Designing a minibinder for an Smr domain-containing protein

The target, an Smr domain-containing protein from unclassified Chloroflexota, has this sequence: MRRKQRSKTLPSVIRTGIYSSESAGLELDLHRLTIDEALPKVDQFLYDAYVSRVYSVRIVHGKGTGVLRSAVRGYLPQHHLVKSFRLAGREEGGVGVTIVKLVDK

The starting binder is a 68-residue helical design: SNEYAALKTKFLNAPESEKDPIYLQILKALNAANEALEGGGEVSPEEQALIEDLVPLAVDYYIRRKAQ

Predicted starting complex, target first:
Amino acid sequence: MRRKQRSKTLPSVIRTGIYSSESAGLELDLHRLTIDEALPKVDQFLYDAYVSRVYSVRIVHGKGTGVLRSAVRGYLPQHHLVKSFRLAGREEGGVGVTIVKLVDK
Amino acid sequence: SNEYAALKTKFLNAPESEKDPIYLQILKALNAANEALEGGGEVSPEEQALIEDLVPLAVDYYIRRKAQ
Repeated sequence: MRRKQRSKTLPSVIRTGIYSSESAGLELDLHRLTIDEALPKVDQFLYDAYVSRVYSVRIVHGKGTGVLRSAVRGYLPQHHLVKSFRLAGREEGGVGVTIVKLVDK
Repeated sequence: SNEYAALKTKFLNAPESEKDPIYLQILKALNAANEALEGGGEVSPEEQALIEDLVPLAVDYYIRRKAQ
């Protein structure tokens, strides 16, 4: 009983949506982080999402901070779990958000 | 003067073994620019282009260090 499948607790993360760095939810918020703080958190977030079988996630980097957006989006193509990524559409949070698709399986 | 241009030149010209302190200077400059822009500050189009040049250098160096 002590050892639970962690993937079964994922629904609460999915339902809550926005999260700043604690879990493999749908969204990681990088507000007010420096580049050297943000990149390791992206790493952990993508790994946690992958092991939780969440293959579409959101990274919030902001639109007025071009620098953080550029750093994150420059990093993503070199991450082994990333299949593709795009800026969010207007209904999805706009250009302050990057949507990341992970490799599945 | 162009702090960003000087950092770029210094970083590109340094041997790889000497890049750590320059990388930290680049990070400091980029993080300061990010904070200023978040606060509603402005940079010239020339400074914006130089910042955009530095970002991939910092990211690529981060990746190379991780791979060690």

The site is largely helical. The binder's second helix meets the target around Ile35, Asp36 and Val67, while its third lies against target Leu39, Pro40, Asp43 and the stretch from Ser70 to Gln78. All structures and outcomes here are computed, and none has been checked by experiment. Each round alters the running best, initially the starting binder, and is compared with it.

What comes of Leu27→Arg + Leu37→Asn + Lys66→Arg? Binder Leu27 packs against target Ile35 and Asp36, Leu37 has no steady contact, and Lys66 forms a salt bridge to target Asp43 and a hydrogen bond to Tyr75. The variant is a poorer predicted binder. Arg27 loses target Ile35 and Arg66 only grazes its partners, which may outweigh new contacts such as Asn37's with target Gly64 and Thr65.

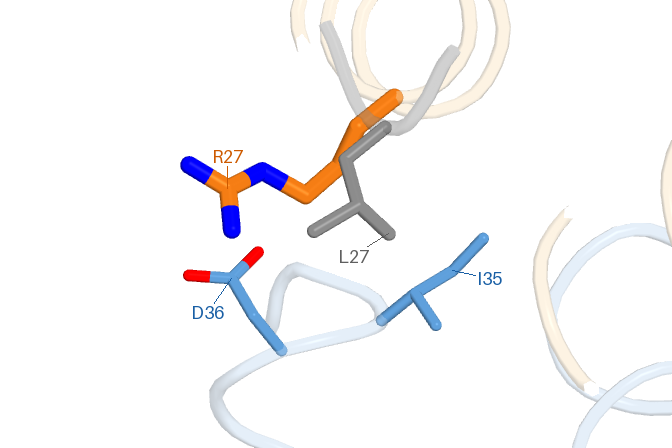
Leu27→Arg beside target Ile35 and Asp36, with the old side chain gray, the new one orange and target residues blue. Dashes in these pictures mark polar contacts in a single prediction; only those that persist from model to model count as bonds in the text.

How does Asn13→Ala + Leu50→Asp fare, when neither binder residue steadily touches the target? The pair is expected to enhance affinity and becomes the running best. The new residues make no steady contact either, so the contacts leave this gain unexplained.

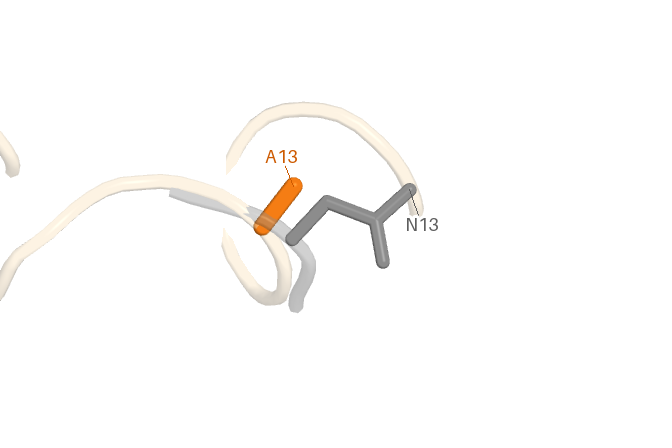
Asn13→Ala, with no target residue near enough to draw.

What about Asn34→Leu + Asp50→Ser + Asp60→Pro? Binder Asn34 rests on target Val67 and hydrogen-bonds to Thr65, Asp60 bonds to target Gln78, and Asp50 has no steady partner. This is computed to be highly unfavorable. Both hydrogen bonds disappear, as does one from binder Tyr62 to target Asp43. Proline, lacking a backbone NH, may also distort the third helix.

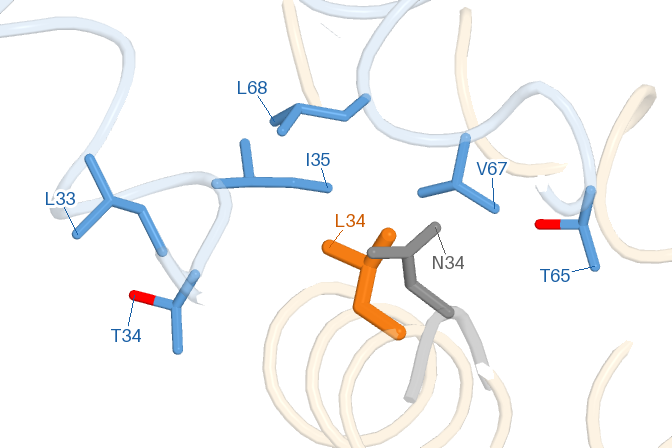
Asn34→Leu near target Thr65, Val67 and Leu68.

What happens with Leu30→Tyr + Leu37→Ala, where binder Leu30 touches target Ile35 and Leu37 now touches Thr65? Predicted affinity falls sharply. Both contacts survive and Tyr30 also reaches target Val67, but binder Asn31 loses its hydrogen bonds to the target's Ile35 backbone and Asp36. The larger ring may push its neighbors out of position.

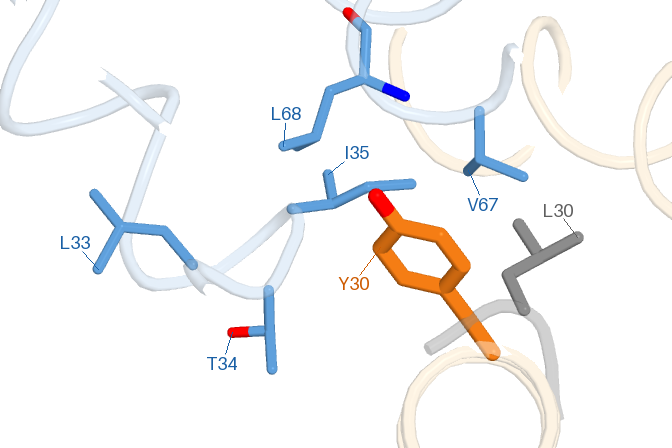
Leu30→Tyr near target Ile35 and Val67.

How does the binder respond to Asn31→Tyr + Tyr62→Glu + Lys66→Ile? Asn31 holds those two hydrogen bonds and touches target Thr34. Tyr62 packs against target Leu39, Pro40 and Tyr75, and both it and Lys66 bond to target Asp43. The result is a far poorer predicted binder, with no reliable placement on the target. Disrupting both helices' polar links while bringing a negative charge near Asp43 is a plausible cause.

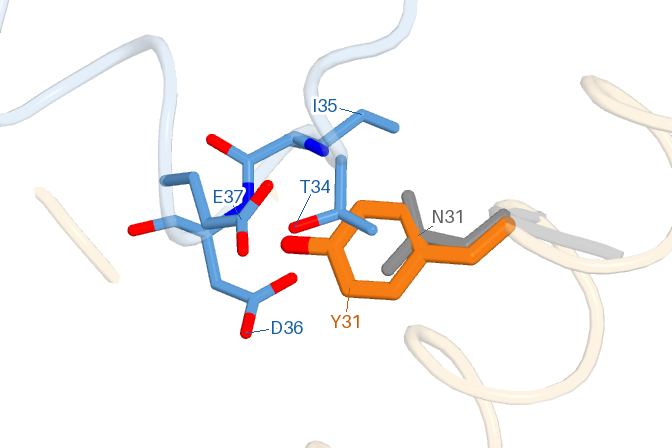
Asn31→Tyr, laid onto the earlier design's pose, near target Thr34, Ile35 and Asp36.

What follows from Ile26→Met + Pro56→Ala + Ile63→Val? Of these binder residues, only Ile63 has steady partners, target Tyr75 and Gln78. The set is computed to be favorable and is carried forward. Val63 keeps both partners, and the other two gain none. Replacing proline with alanine might steady the third helix, though no substitution can be credited alone.

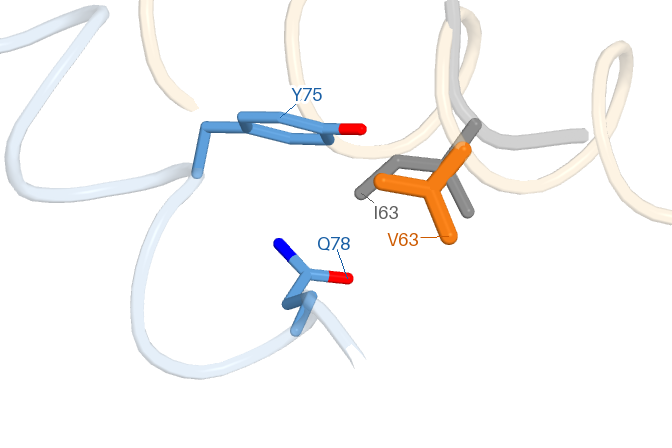
Ile63→Val beside target Tyr75 and Gln78.

Where does Tyr62→Leu + Val63→His lead? Binder Tyr62 touches target Leu39 and Tyr75 and bonds to Asp43, while Val63 lies against target Tyr75 and Gln78. The pair is expected to reduce affinity greatly. Leu62 retains only target Leu39, and His63 bonds to target Gln78 while binder Asp60 lets it go. Losing the packing on Tyr75 and the hydroxyl's bond to Asp43 probably accounts for the drop.

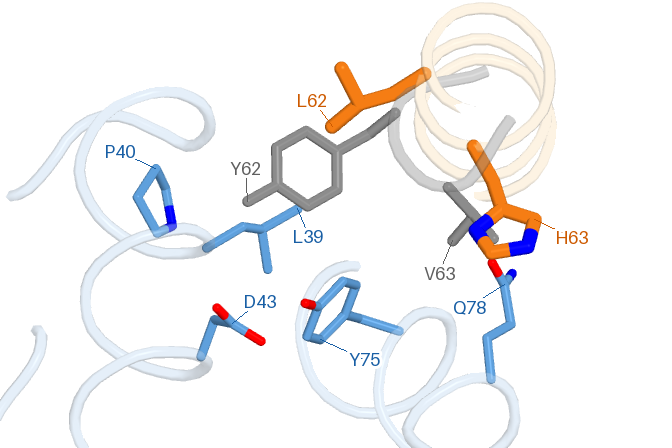
Tyr62→Leu + Val63→His facing target Leu39, Pro40, Asp43, Tyr75 and Gln78.

What does Asn34→His + Asp60→Glu do, given that binder Asn34 touches target Val67 and Asp60 bonds to Gln78? It is computed to be unfavorable. His34 packs against target Val67 and Leu68, but Glu60 has no steady contact and binder Leu37 leaves target Thr65. Glutamate keeps the charge, yet may be too long for the bond to Gln78.

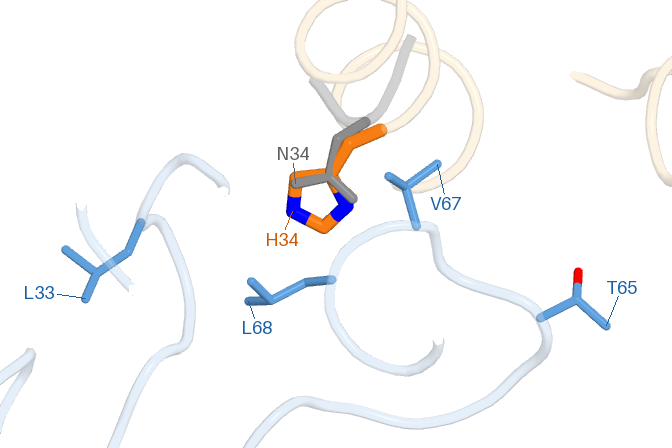
Asn34→His near target Thr65, Val67 and Leu68.

What is the effect of Glu38→Ser + Asp53→Ser + Arg65→Lys, at three binder positions without steady target contacts? This is a better predicted binder and the new running best. None of the three gains a partner, although binder Lys66 now packs against target Asp43 as well as forming its salt bridge. Shedding two negative charges might help, but the contacts do not establish a cause.

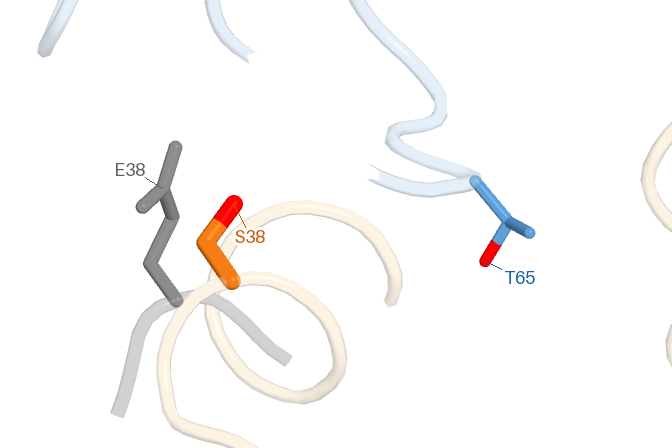
Glu38→Ser near target Thr65.

How does Leu27→Val + Leu30→Trp + Val55→Asn turn out? Both binder leucines cover target Ile35, Leu27 also touches target Asp36, and Val55 sits on target Ser70 and Ala71. A large loss of affinity is expected, and the complex cannot be modelled with confidence. Resizing both leucines while making position 55 polar likely spoils the nonpolar fit.

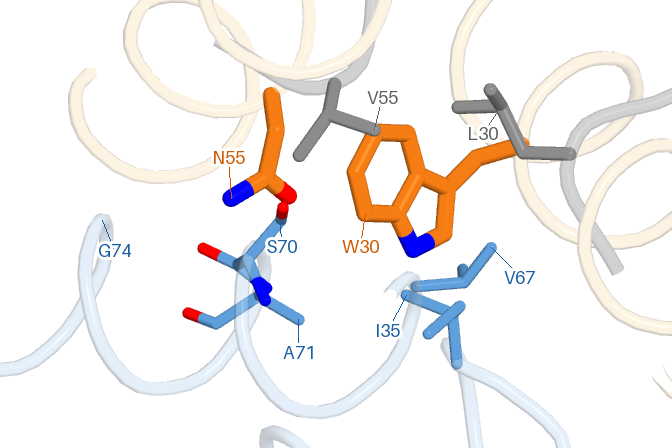
Leu30→Trp + Val55→Asn near target Ile35, Val67, Ser70 and Ala71.

What about Asn31→Asp + Glu52→Tyr? Binder Asn31 bonds to the target's Ile35 backbone and Asp36, whereas Glu52 has no steady contact. The pair is expected to reduce affinity. Tyr52 gains a bond to the target's Thr65 backbone and touches Gly66 and Ser70, but Asp31 keeps only its packing on target Thr34. Aspartate lacks asparagine's donor group and probably repels target Asp36.

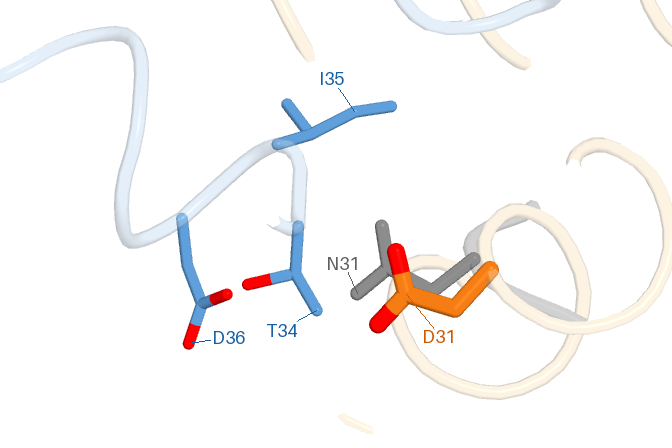
Asn31→Asp beside target Thr34, Ile35 and Asp36.

What results from Ile51→Leu + Val55→Thr, where binder Ile51 grazes target Val67 and Val55 meets Ser70 and Ala71? Predicted affinity is essentially unchanged, and the running best stays. Leu51 packs against target Val67, and Thr55 keeps both partners, presumably because threonine shares valine's branched shape.

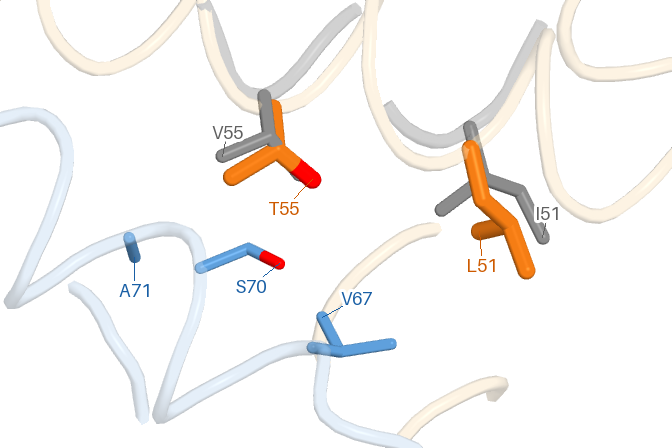
Ile51→Leu + Val55→Thr beside target Val67, Ser70 and Ala71.

How does Leu27→Phe + Asn31→Phe + Asp60→Phe compare? Binder Leu27 packs against target Ile35 and Asp36, Asn31 bonds to both, and Asp60 bonds to target Gln78. The variant is a much poorer predicted binder. Phe27 keeps its partners, Phe31 touches target Leu33 and Thr34, and Phe60 finds none. Binder Val55 gains some packing, apparently too little to replace the lost hydrogen bonds.

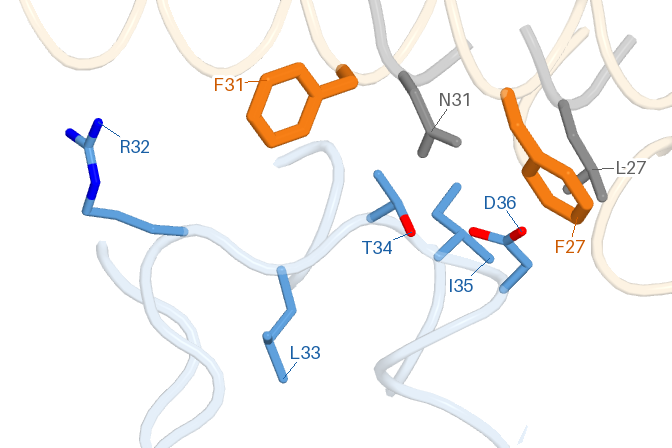
Leu27→Phe + Asn31→Phe near target Leu33, Thr34, Ile35 and Asp36.

What comes of Ala33→Val + Asn34→Tyr + Glu52→Ala? Only binder Asn34 has steady contacts, touching target Val67 and now bonding to the Leu68 backbone. The set is computed to be strongly unfavorable. Tyr34 packs against target Thr65 and Val67 without that bond, while Val33 merely brushes Val67. The ring may be too bulky where a short amide fits.

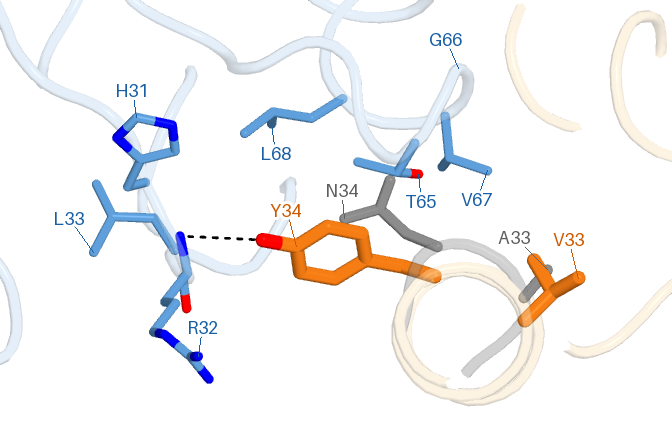
Ala33→Val + Asn34→Tyr near target Thr65, Val67 and Leu68.

What happens with Asn31→Thr + Asn34→Asp? The first binder asparagine bonds to the target's Ile35 backbone and Asp36, the second to its Leu68 backbone. Affinity is expected to drop steeply. All these bonds vanish, Asp34 bonds to target Thr65 instead, and binder Leu30 slips off target Ile35. Neither replacement seems to reproduce the amide's bonding geometry.

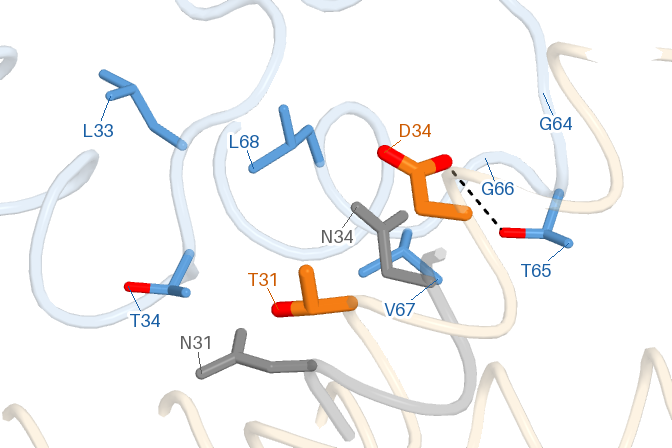
Asn31→Thr + Asn34→Asp near target Thr34, Thr65, Val67 and Leu68.

How does Glu52→Asp + Lys66→Val fare, with binder Glu52 lacking a steady partner and Lys66 paired with target Asp43? It yields a poorer predicted binder. Asp52 also has no steady contact, and Val66 scarcely reaches target Asp43, making the lost salt bridge the likelier cause.

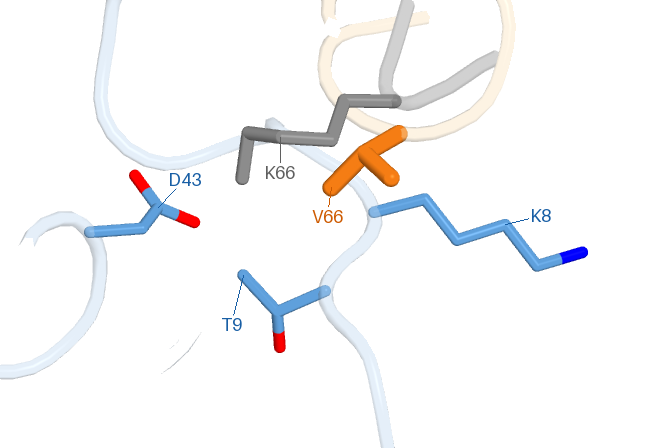
Lys66→Val near target Lys8, Thr9 and Asp43, with the old binder laid onto the new pose.

What does Asn34→Asp + Val55→Pro + Lys66→Glu do? Binder Asn34 engages target Val67 and Leu68, Val55 meets target Ser70 and Ala71, and Lys66 pairs with target Asp43. This is computed to be very unfavorable, and no trustworthy binding pose emerges. Proline may kink the helix, and glutamate would be expected to repel Asp43.

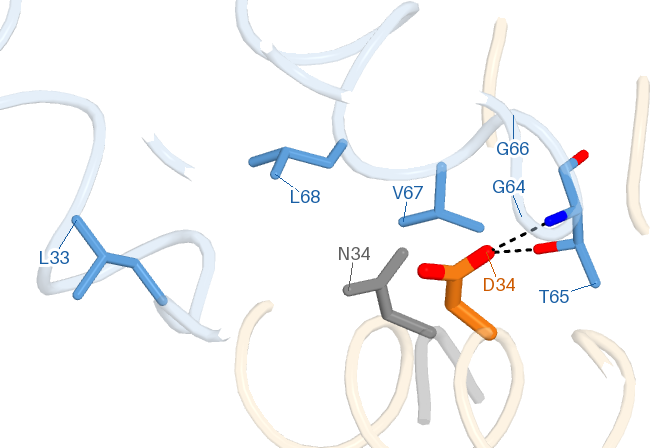
Asn34→Asp near target Thr65, Val67 and Leu68.

The overall best comes from round nine and carries Asn13→Ala + Ile26→Met + Glu38→Ser + Leu50→Asp + Asp53→Ser + Pro56→Ala + Ile63→Val + Arg65→Lys. It is a far better predicted binder than the start, with a confidently modelled interface, and has this sequence: SNEYAALKTKFLAAPESEKDPIYLQMLKALNAANEALSGGGEVSPEEQADIESLVALAVDYYVRKKAQ

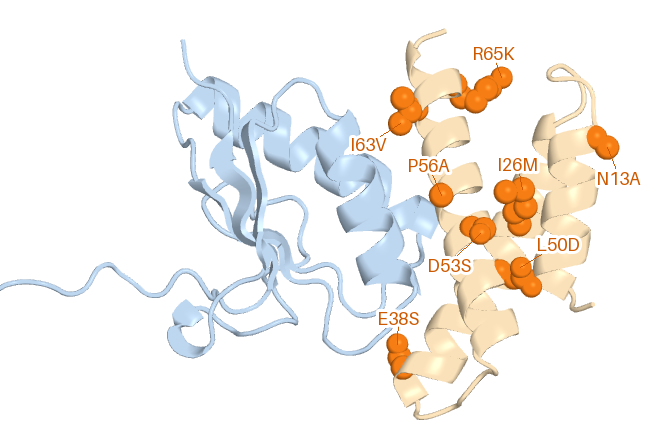
The final complex, with the target pale blue, the binder pale orange and side chains that differ from the start as orange spheres.

On the binder's second helix, the predictions favor leucines at 27 and 30 against target Ile35, and short, neutral amides at 31 and 34: Asn31 for the target's Ile35 backbone and Asp36, and Asn34 for its Val67 and Leu68 backbone. On the third helix, they favor a small branched residue at 55 over target Ser70 and Ala71, with valines at 59 and 63 against target Tyr75, although 59 is never varied. Binder Asp60 reaches target Gln78, Tyr62 combines ring packing with a bond to target Asp43, and Lys66 supplies the opposite charge for that aspartate.

The predictions disfavor large rings at binder positions 30, 31 and 34, acids facing target Asp36 or Asp43, and prolines within the third helix. Since substitutions always come in groups, these preferences are inferences. The predicted gains come from sets that preserve the existing contacts and mostly alter residues outside the interface.